# Side-chain swaps in a nanobody designed against a Quinella DUF4352 protein

Target, a DUF4352 domain-containing protein from unclassified Quinella: MKKFFATFAFAAVMMFAAFAPRAHAEVNIGVNEAYFDQAHGEIVLYTTVENTINQPVHLREFQVNQLTIYDADHNPIWTGSVDFTGLNVPIGANGAVRMTFTIANTTPPDYNGKIFVNDDSLVMWTTD

Starting nanobody (VHH): QVQLVESGGGPVEAGGSLRLSCAASGRTSGIKAMAWFRQAPGKEREFLSVLFRRSDFISIADSVKGRFTMSRDPAKITVYLQMNGLKPEDTAVYYCAALRRGGSYNIRSVDSYDDWGQGTQVTVSS

Structure prediction before any mutation:
């Protein structure tokens, strides 16, 4: 058993070790912080949009079918579908921009600490 | 799996019009965008237009803007390409494509689309 697994593991490890893992997609959006505006029924997402390719791009849509926001203890504190459309955000070659996305007409949690989000977004962009 | 079937191609005289249809079937609830491409003889596949399913955002390539428009049937997973003022250089096989995967995608790139139709031939005579 160990000898069989070690043989597969060595071959797989050698192939895997030849490929560096990718940290990010070509154009990606990281959610840095959130402000939970209970008075206005809004959640403001503070993000970084990164372009890792060697030509300018435009961000066109940012969608998460089921965005889940977690508190510092990894408990889910909000979930919903988001779809930010009609975007025309230029990002230079190998560049990044900071921007906000506002989720309106919602019930924000009563929370002001560190957050985590799920990582299953759809990001649509163009090179023009 | 998703199956895409294009229809509405055929011969047409220069200056004429055609309306292409692409009907999607199978597991269509996961479709995030549908697009039209074309491939003329001896050329690479060219992006024409895309419709985002949830937002209904439409982008049309500059080369056909003003002549081609994209739309959808609100009751079905069907998109249309209305082609007016057709020219001989519009002669190509026209393809429908669908994007179903989550991730980060260049919507003008052929590599972004999971599913493709068989294509429909459009032939524009002088």
């Amino acid at each position: 058993m160990k000898k069989f697994f070690a043989t597969f593991a060595f071959a797989a490890v050698m192939m895997f070790a030849a490929f560096a893992p990718r940290a990010h997609a070509e154009v990606n959006i990281g959610v840095n912080e959130a402000y939970f505006d209970q008075a206005h029924g809004e959640i403001v997402l503070y993000t970084t949009v990164e372009n890792t390719i060697n030509q300018p791009v435009h961000l066109r849509e940012f969608q998460v079918n089921q965005l889940t926001i977690y508190d510092a203890d990894h408990n889910p504190i909000w979930t919903g579908s988001v779809d930010f459309t009609g975007l025309n955000v230029p990002i230079g070659a190998n560049g990044a921009v900071r921007m906000t996305f506002t989720i309106a007409n919602t019930t924000p949690p009563d929370y002001n600490g560190k957050i985590f989000v799920n990582d299953d977004s759809l990001v649509m962009w163009t090179t023009d | 799996q998703v199956q895409l079937v294009e229809s509405g191609g055929g011969p047409v005289e220069a200056g004429g019009s055609l309306r292409l249809s692409c009907a999607a079937s199978g597991r269509t609830s996961g479709i995030k965008a549908m697009a039209w491409f074309r491939q003329a003889p001896g050329k690479e596949r060219e992006f024409l237009s895309v419709l985002f399913r949830r937002s209904d955002f439409i982008s049309i390539a500059d080369s056909v803007k003003g002549r081609f428009t994209m739309s959808r049937d609100p009751a079905k997973i069907t998109v249309y390409l209305q082609m007016n003022g057709l020219k001989p250089e519009d002669t190509a096989v026209y393809y429908c494509a669908a994007l179903r995967r989550g991730g980060s995608y260049n919507i003008r790139s052929v590599d972004s689309y999971d599913d493709w139709g068989q294509g429909t031939q459009v032939t524009v005579s002088s």

The site on the target includes the strand from S121 to T127, which carries the nonpolar residues L122, V123, M124 and W125 and is flanked by the acidic loop residues D120 and D128. Strand residues V27, R60, E61, Q63, V64 and D83 and loop residues A25, N65, T85 and G86 complete the surface. Numbering is sequential along each chain and follows no antibody scheme.

All structures and binding changes here are computed, not measured. Each design is made from, and compared with, the running best. Initially this is the starting nanobody, which the model cannot place reliably on the target.

## Design 1: S104→T

S104→T, in the binder's CDR3, is predicted to give a worse binder. Threonine keeps the hydroxyl of serine and adds a methyl group close to the backbone. Neither version has a dependable placement on the target, so there are no contacts to explain the loss. The starting nanobody remains the running best.

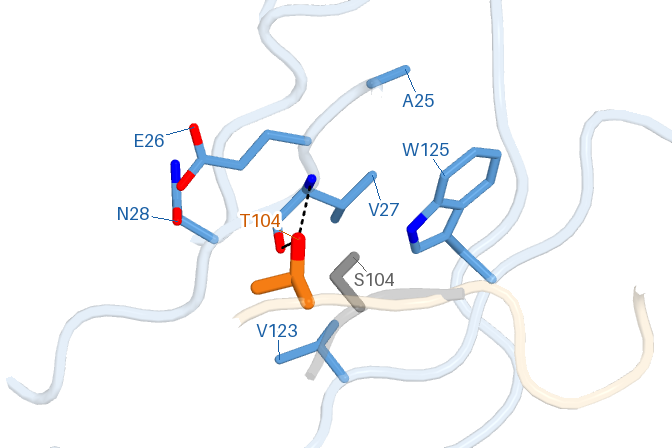
The S104→T swap near target V27, V123 and W125, with the old side chain in gray, the new one in orange and target residues in blue. Here and below, any dashes link polar atoms that lie close in one sampled model; the discussion ignores those that don't recur across predictions.

## Design 2: G102→R

G102→R within CDR3 favors predicted binding to the target. With glycine the binding geometry is uncertain, whereas with arginine a defined interface appears. Binder R102 lies against target N65 and D120, forming a salt bridge with the D120 side chain and a hydrogen bond to its backbone.

A long, positive side chain suits this acidic spot and plausibly anchors the loop, although the loss of glycine's flexibility may also help. The swap is carried forward.

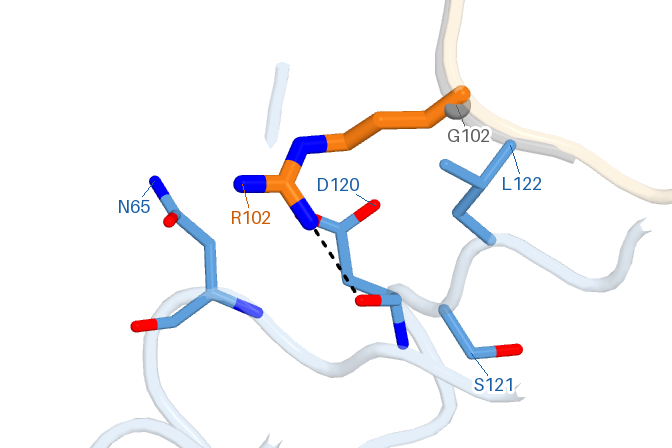
The G102→R swap with target N65, D120, S121 and L122.

## Design 3: L99→Y + Y105→R

Once L99→Y + Y105→R is introduced into CDR3, the nanobody is predicted to become a much weaker binder. In the running best, binder L99 has no consistent contact with the target. Binder Y105 rests on target L122, while its backbone hydrogen-bonds to target V123 and W125 in the manner of a paired β-strand.

The variant can no longer be placed with confidence. Arginine may be a poor partner for the nonpolar L122, or tyrosine at 99 may crowd the loop, but the two effects cannot be separated. Neither swap is kept.

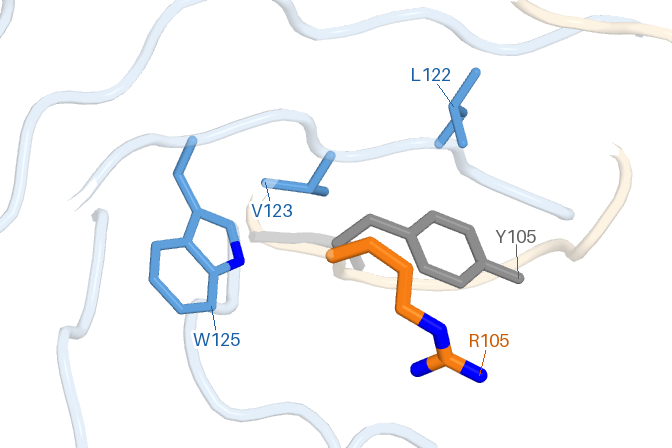
The Y105→R swap with target L122, V123 and W125.

## Design 4: R108→Y

R108→Y in CDR3 counts as a heavy loss for predicted binding. Binder R108 contacts target D128 and forms a salt bridge with it, at the opposite end of the strand from D120. With tyrosine, the model finds no reliable arrangement of the complex. A neutral ring cannot replace the charge pair, which may help hold this version of the loop in place. Design 2 remains the running best.

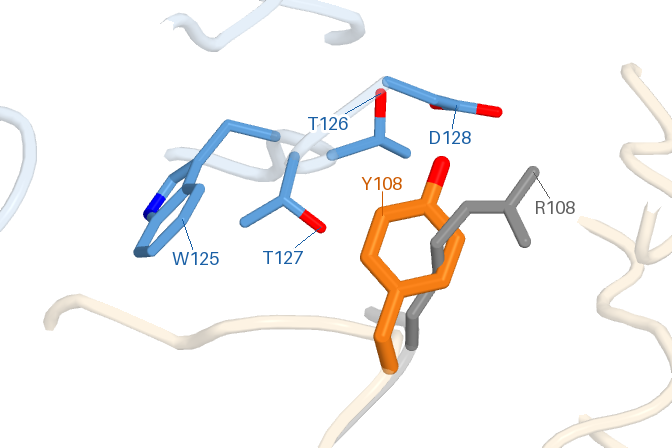
The R108→Y variant laid onto the earlier design's pose, with target W125, T126, T127 and D128.

## Design 5: S55→Y

The computed verdict on S55→Y in CDR2 is reduced binding. The small binder serine sits against target T85, and the position of the nanobody becomes uncertain when tyrosine replaces it. There may be too little room for an aromatic ring beside this target loop, though no dependable new contacts confirm that. The swap is dropped.

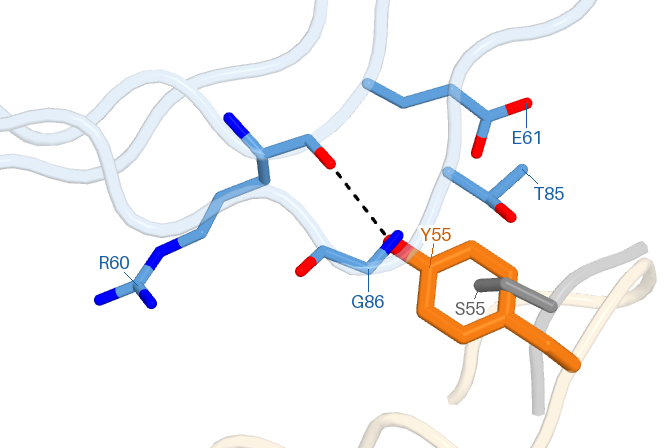
The S55→Y swap with target R60, E61, T85 and G86.

## Design 6: N106→Y

N106→Y in CDR3 is expected to give a far worse binder. Binder N106 lies against target W125, between binder residues whose backbones pair with the target strand. Tyrosine could in principle stack on tryptophan, but the variant has no well-defined binding mode. Its bulk may disturb the neighboring backbone pairing. N106 is retained.

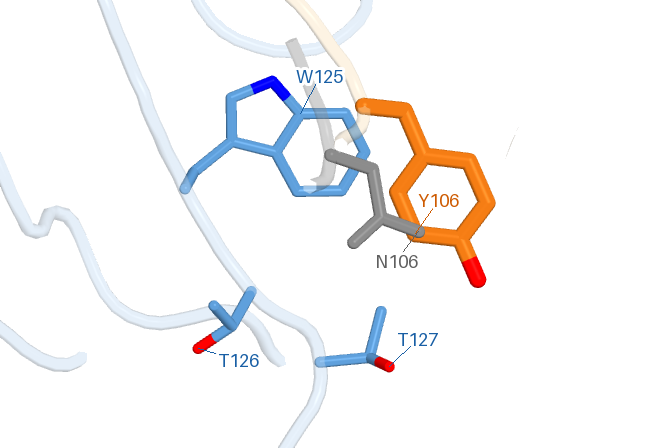
The N106→Y swap with target W125, T126 and T127.

## Design 7: I107→V

I107→V within CDR3 strongly favors modelled binding. Binder I107 touches target M124 and T126 and makes a main-chain hydrogen bond with W125. Valine keeps the M124 contact and the hydrogen bond but no longer reaches T126. Elsewhere, binder R102 gains a contact with target S121.

Both side chains are β-branched and suit an extended strand, and valine is shorter by one carbon. The smaller group may let the loop settle more closely along the target, although the contact changes are modest for so large a gain. The running best now carries G102→R + I107→V.

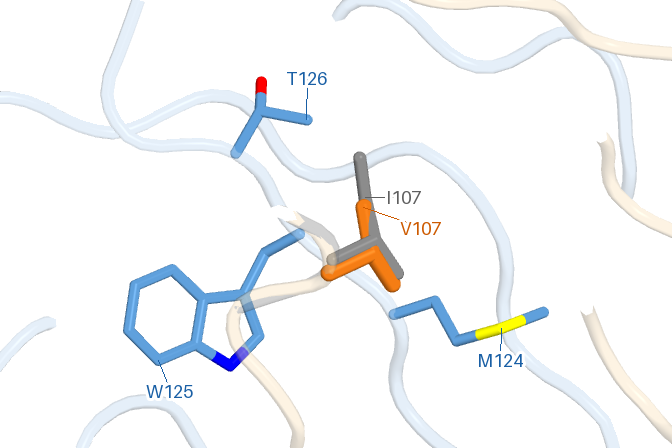
The I107→V swap with target M124, W125 and T126.

## Design 8: R108→Y

Once R108→Y is introduced alongside V107, the nanobody becomes a weaker binder in the prediction. Binder R108 contacts target T126 and D128 and forms a salt bridge with the latter. Tyrosine touches the same residues but exchanges the salt bridge for a hydrogen bond, and binder K32 gains a contact with target M124.

The interface stays defined this time. The loss suggests that a neutral hydroxyl is a poorer partner for D128 than a positive charge in this setting. The swap is not kept.

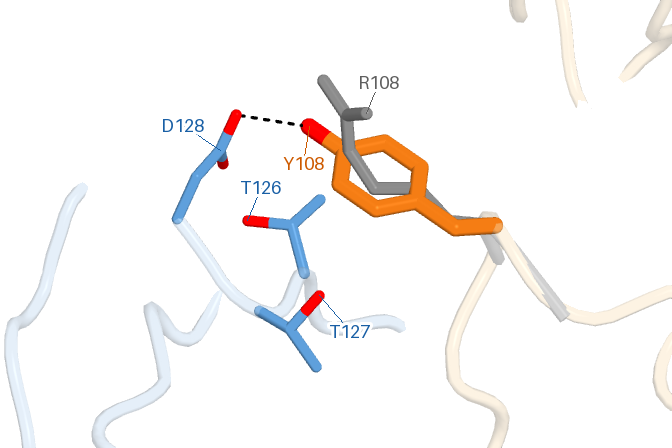
The R108→Y swap with target T126, T127 and D128.

## Design 9: F57→Q + R108→Y

F57→Q + R108→Y counts as a loss for computed binding. In CDR2, binder F57 leans on target R60, whereas glutamine hydrogen-bonds to R60 and touches target G86. At binder position 108, tyrosine keeps the contact with target T126 but loses arginine's interactions with D128.

Other contacts rearrange. Binder K32 reaches target M124 and binder R54 reaches target T85, while binder F52 leaves target E61. Binder R102 gains a salt bridge with target D120 relative to the running best but leaves S121. Because R108→Y is unfavorable alone on this background, the result says little about glutamine at 57. Design 7 remains the running best.

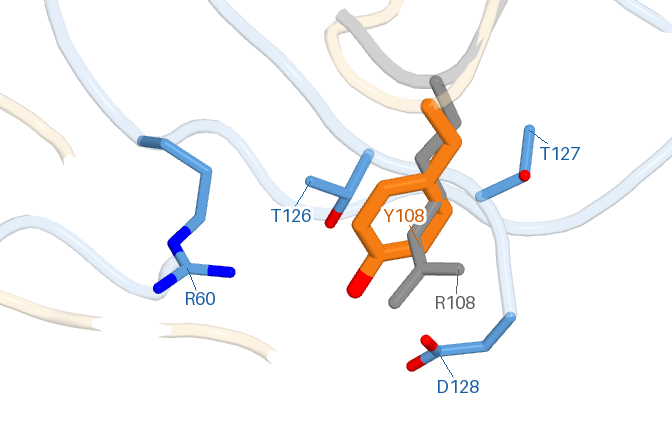
The R108→Y swap with target R60, T126, T127 and D128.

## Design 10: N106→A

The verdict on N106→A is greatly reduced predicted binding. Alanine still touches target W125, as asparagine does, but the nanobody shifts on the target. Since both a smaller and a larger residue fare badly, asparagine's particular size and polar amide may support the shape of CDR3. The swap is discarded.

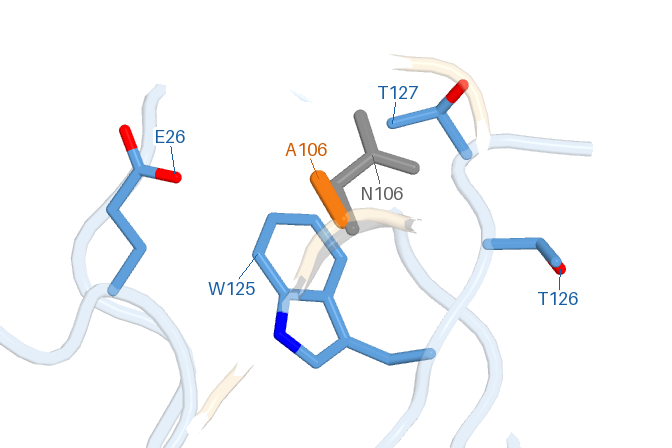
The N106→A swap with target E26, W125, T126 and T127.

## Design 11: S59→D

S59→D in CDR2 is predicted to be a roughly neutral change. Binder S59 only grazes target T126 and D128, and aspartate grazes T126 alone. Binder R108 loses its contact and salt bridge with target D128, and binder R102 loses its contact with target S121.

The new negative charge may repel D128 or compete for R108. That this costs so little suggests the D128 salt bridge is dispensable here and may not fully explain the earlier R108→Y losses. S59 is retained.

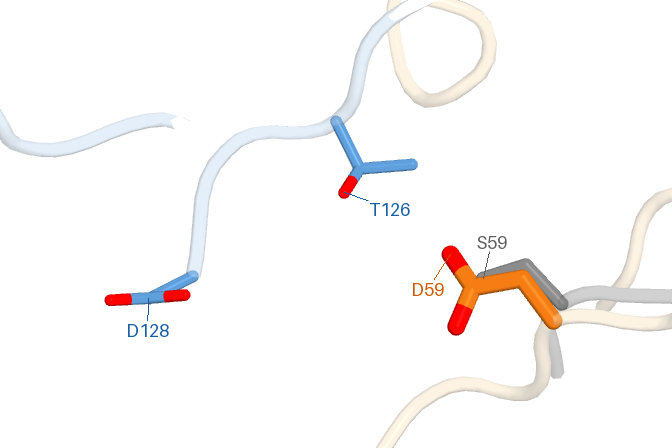
The S59→D swap with target T126 and D128.

## Design 12: K32→H + F52→L

K32→H + F52→L, in CDR1 and CDR2 respectively, favors predicted binding. Binder K32 touches target L122, whereas histidine covers both L122 and M124. Binder F52 contacts target R60, E61 and M124, and leucine keeps R60 and M124. Target T85 now meets binder R54 instead of S55, and binder R102 gains a hydrogen bond to the backbone of target Q63.

A compact, mostly neutral ring may suit the nonpolar L122 and M124 patch better than lysine does, and leucine may ease crowding beside it. Neither swap is tested alone, so the gain belongs to the pair. Both are carried forward.

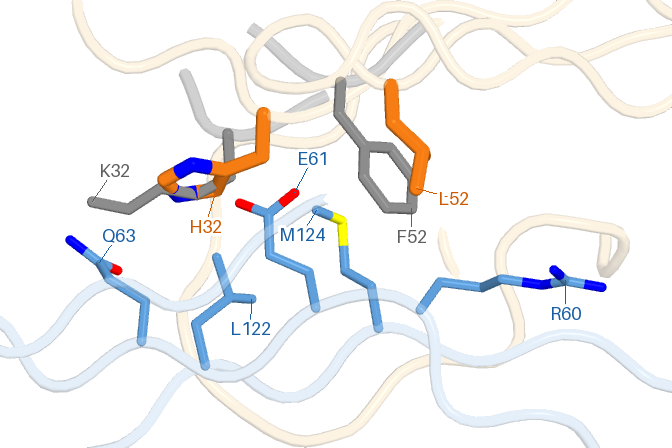
The K32→H + F52→L swaps with target R60, E61, Q63, L122 and M124.

## Design 13: G103→R

Once G103→R is introduced into CDR3, the nanobody is expected to bind much more weakly. Binder G103 makes main-chain hydrogen bonds with target S121 and V123. Arginine keeps only the link to V123, and the adjacent binder R102 loses its hydrogen bond to the backbone of target D120.

Glycine probably allows a close approach or a backbone conformation that arginine cannot match, so this end of the pairing loosens. G103 is retained.

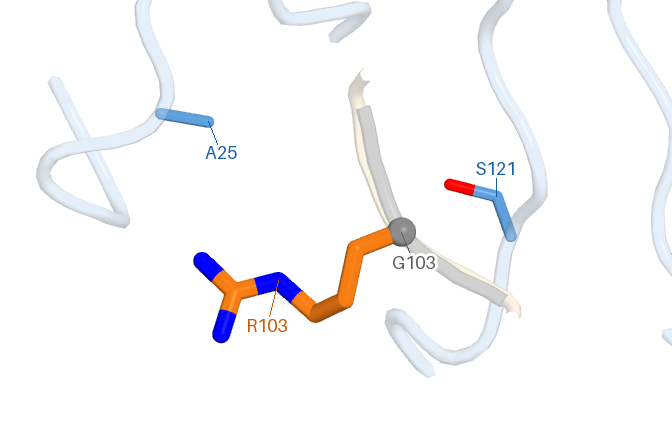
The G103→R swap with target A25 and S121.

## Design 14: Y105→F + N106→Y

Y105→F + N106→Y counts as a large loss for modelled binding. Binder F105 reproduces tyrosine's contact with target L122 and its backbone bonds to V123 and W125. Binder Y106 extends beyond target W125 to T126 and T127 and hydrogen-bonds to T127, while binder R108 loses its contact with T126.

The added contacts do not explain the drop. Design 6 makes N106→Y the likelier cause, although a cost from removing the Y105 hydroxyl is not excluded. Neither swap is kept.

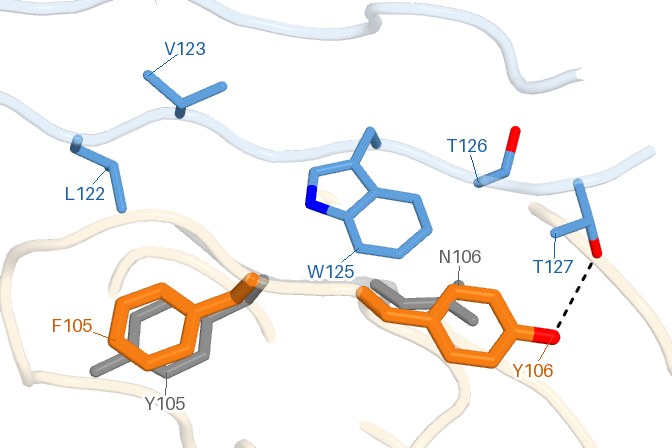
The Y105→F + N106→Y swaps with target L122, V123, W125, T126 and T127.

## Design 15: R54→K

The computed verdict on R54→K in CDR2 is essentially unchanged binding. Binder R54 lies against target E61 and T85 and forms a salt bridge with D83. Lysine keeps that bridge while contacting target Q63, D83 and T85. Either flexible cation appears able to serve this acidic patch. Design 12 remains the running best.

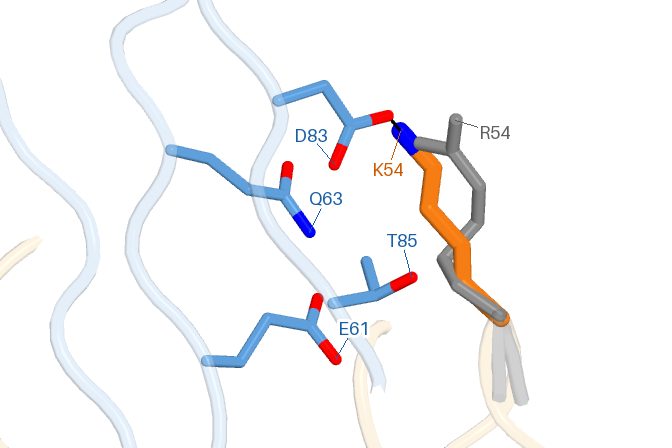
The R54→K swap with target E61, Q63, D83 and T85.

## Design 16: F57→I + Y105→V

F57→I + Y105→V is predicted to give a worse binder. At binder position 57, isoleucine touches target G86 in place of R60. At binder position 105, valine preserves the backbone bonds to target V123 and W125 but loses the contact with L122. Binder R54 gains a contact with target D83, and binder R102 loses its bond to the backbone of target Q63.

Each swap replaces an aromatic ring with a shorter branched group, so lost coverage of R60, L122 or both may account for the decline. Both swaps are dropped.

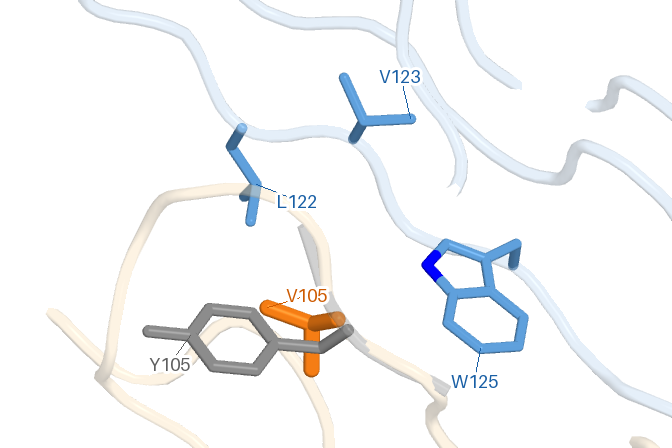
The Y105→V swap with target L122, V123 and W125.

## Design 17: R108→Y

R108→Y, now on the background with H32 and L52, has a roughly neutral influence on predicted binding. In this running best, binder R108 touches only target T126 and has no salt bridge with D128. Tyrosine keeps T126 and adds T127.

The swap is unfavorable in the backgrounds where arginine pairs with D128, so it may simply have less to disrupt here. With no clear gain, it is not carried forward.

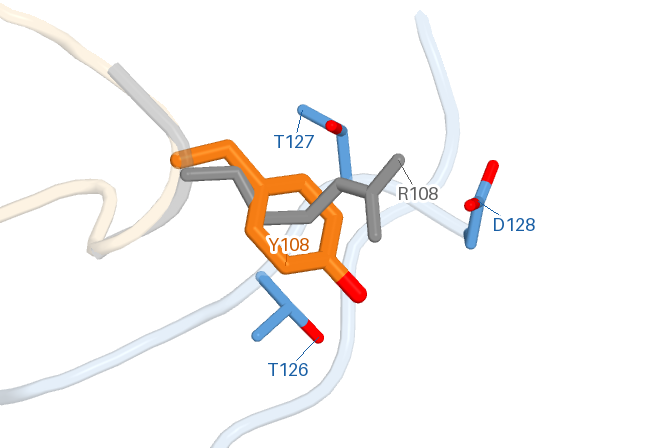
The R108→Y swap beside target T126, T127 and D128.

## The final design: K32→H + F52→L + G102→R + I107→V

Design 12 is the overall best. It is predicted to bind far better than the starting nanobody, and its interface is modelled with confidence.

Final sequence: QVQLVESGGGPVEAGGSLRLSCAASGRTSGIHAMAWFRQAPGKEREFLSVLLRRSDFISIADSVKGRFTMSRDPAKITVYLQMNGLKPEDTAVYYCAALRRRGSYNVRSVDSYDDWGQGTQVTVSS

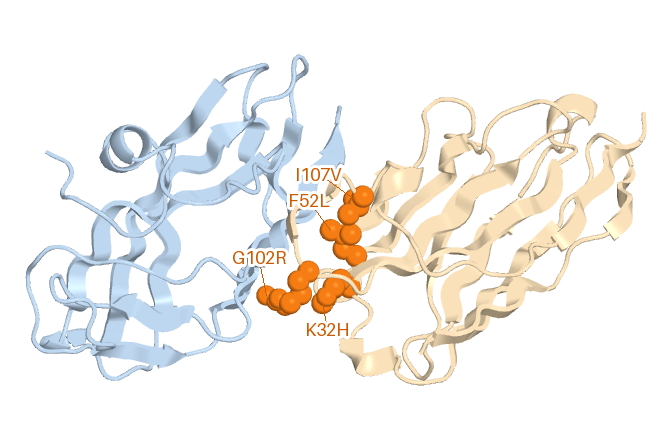
The whole final complex, with the target in pale blue, the binder in pale orange and the side chains that differ from the start as orange spheres.

## What this target wants from a binder

The predictions favor a CDR3 that lies along the target strand, with the backbones of binder G103, Y105 and V107 pairing with target S121, V123 and W125. They favor arginine at binder position 102 to engage target D120, Q63 and N65. Among the residues tried, the loop then does best with glycine at 103, serine at 104 (hydrogen-bonding to target V27 and W125), tyrosine at 105 over target L122, asparagine at 106 against target W125, and valine at 107 against target M124.

Around this core, the best model surrounds target M124 with binder H32, L52 and L99 and rests binder F57 on target R60. Arginine and lysine serve about equally at binder position 54, opposite target D83. Arginine is the safer choice at 108, although its advantage depends on the rest of the interface.

The predictions disfavor arginine at binder position 103, threonine at 104, tyrosine or alanine at 106, and tyrosine at 55. They also disfavor both paired swaps that remove the aromatic ring at 105. Overall, they favor side chains that fit around the backbone pairing over larger ones that merely add contacts.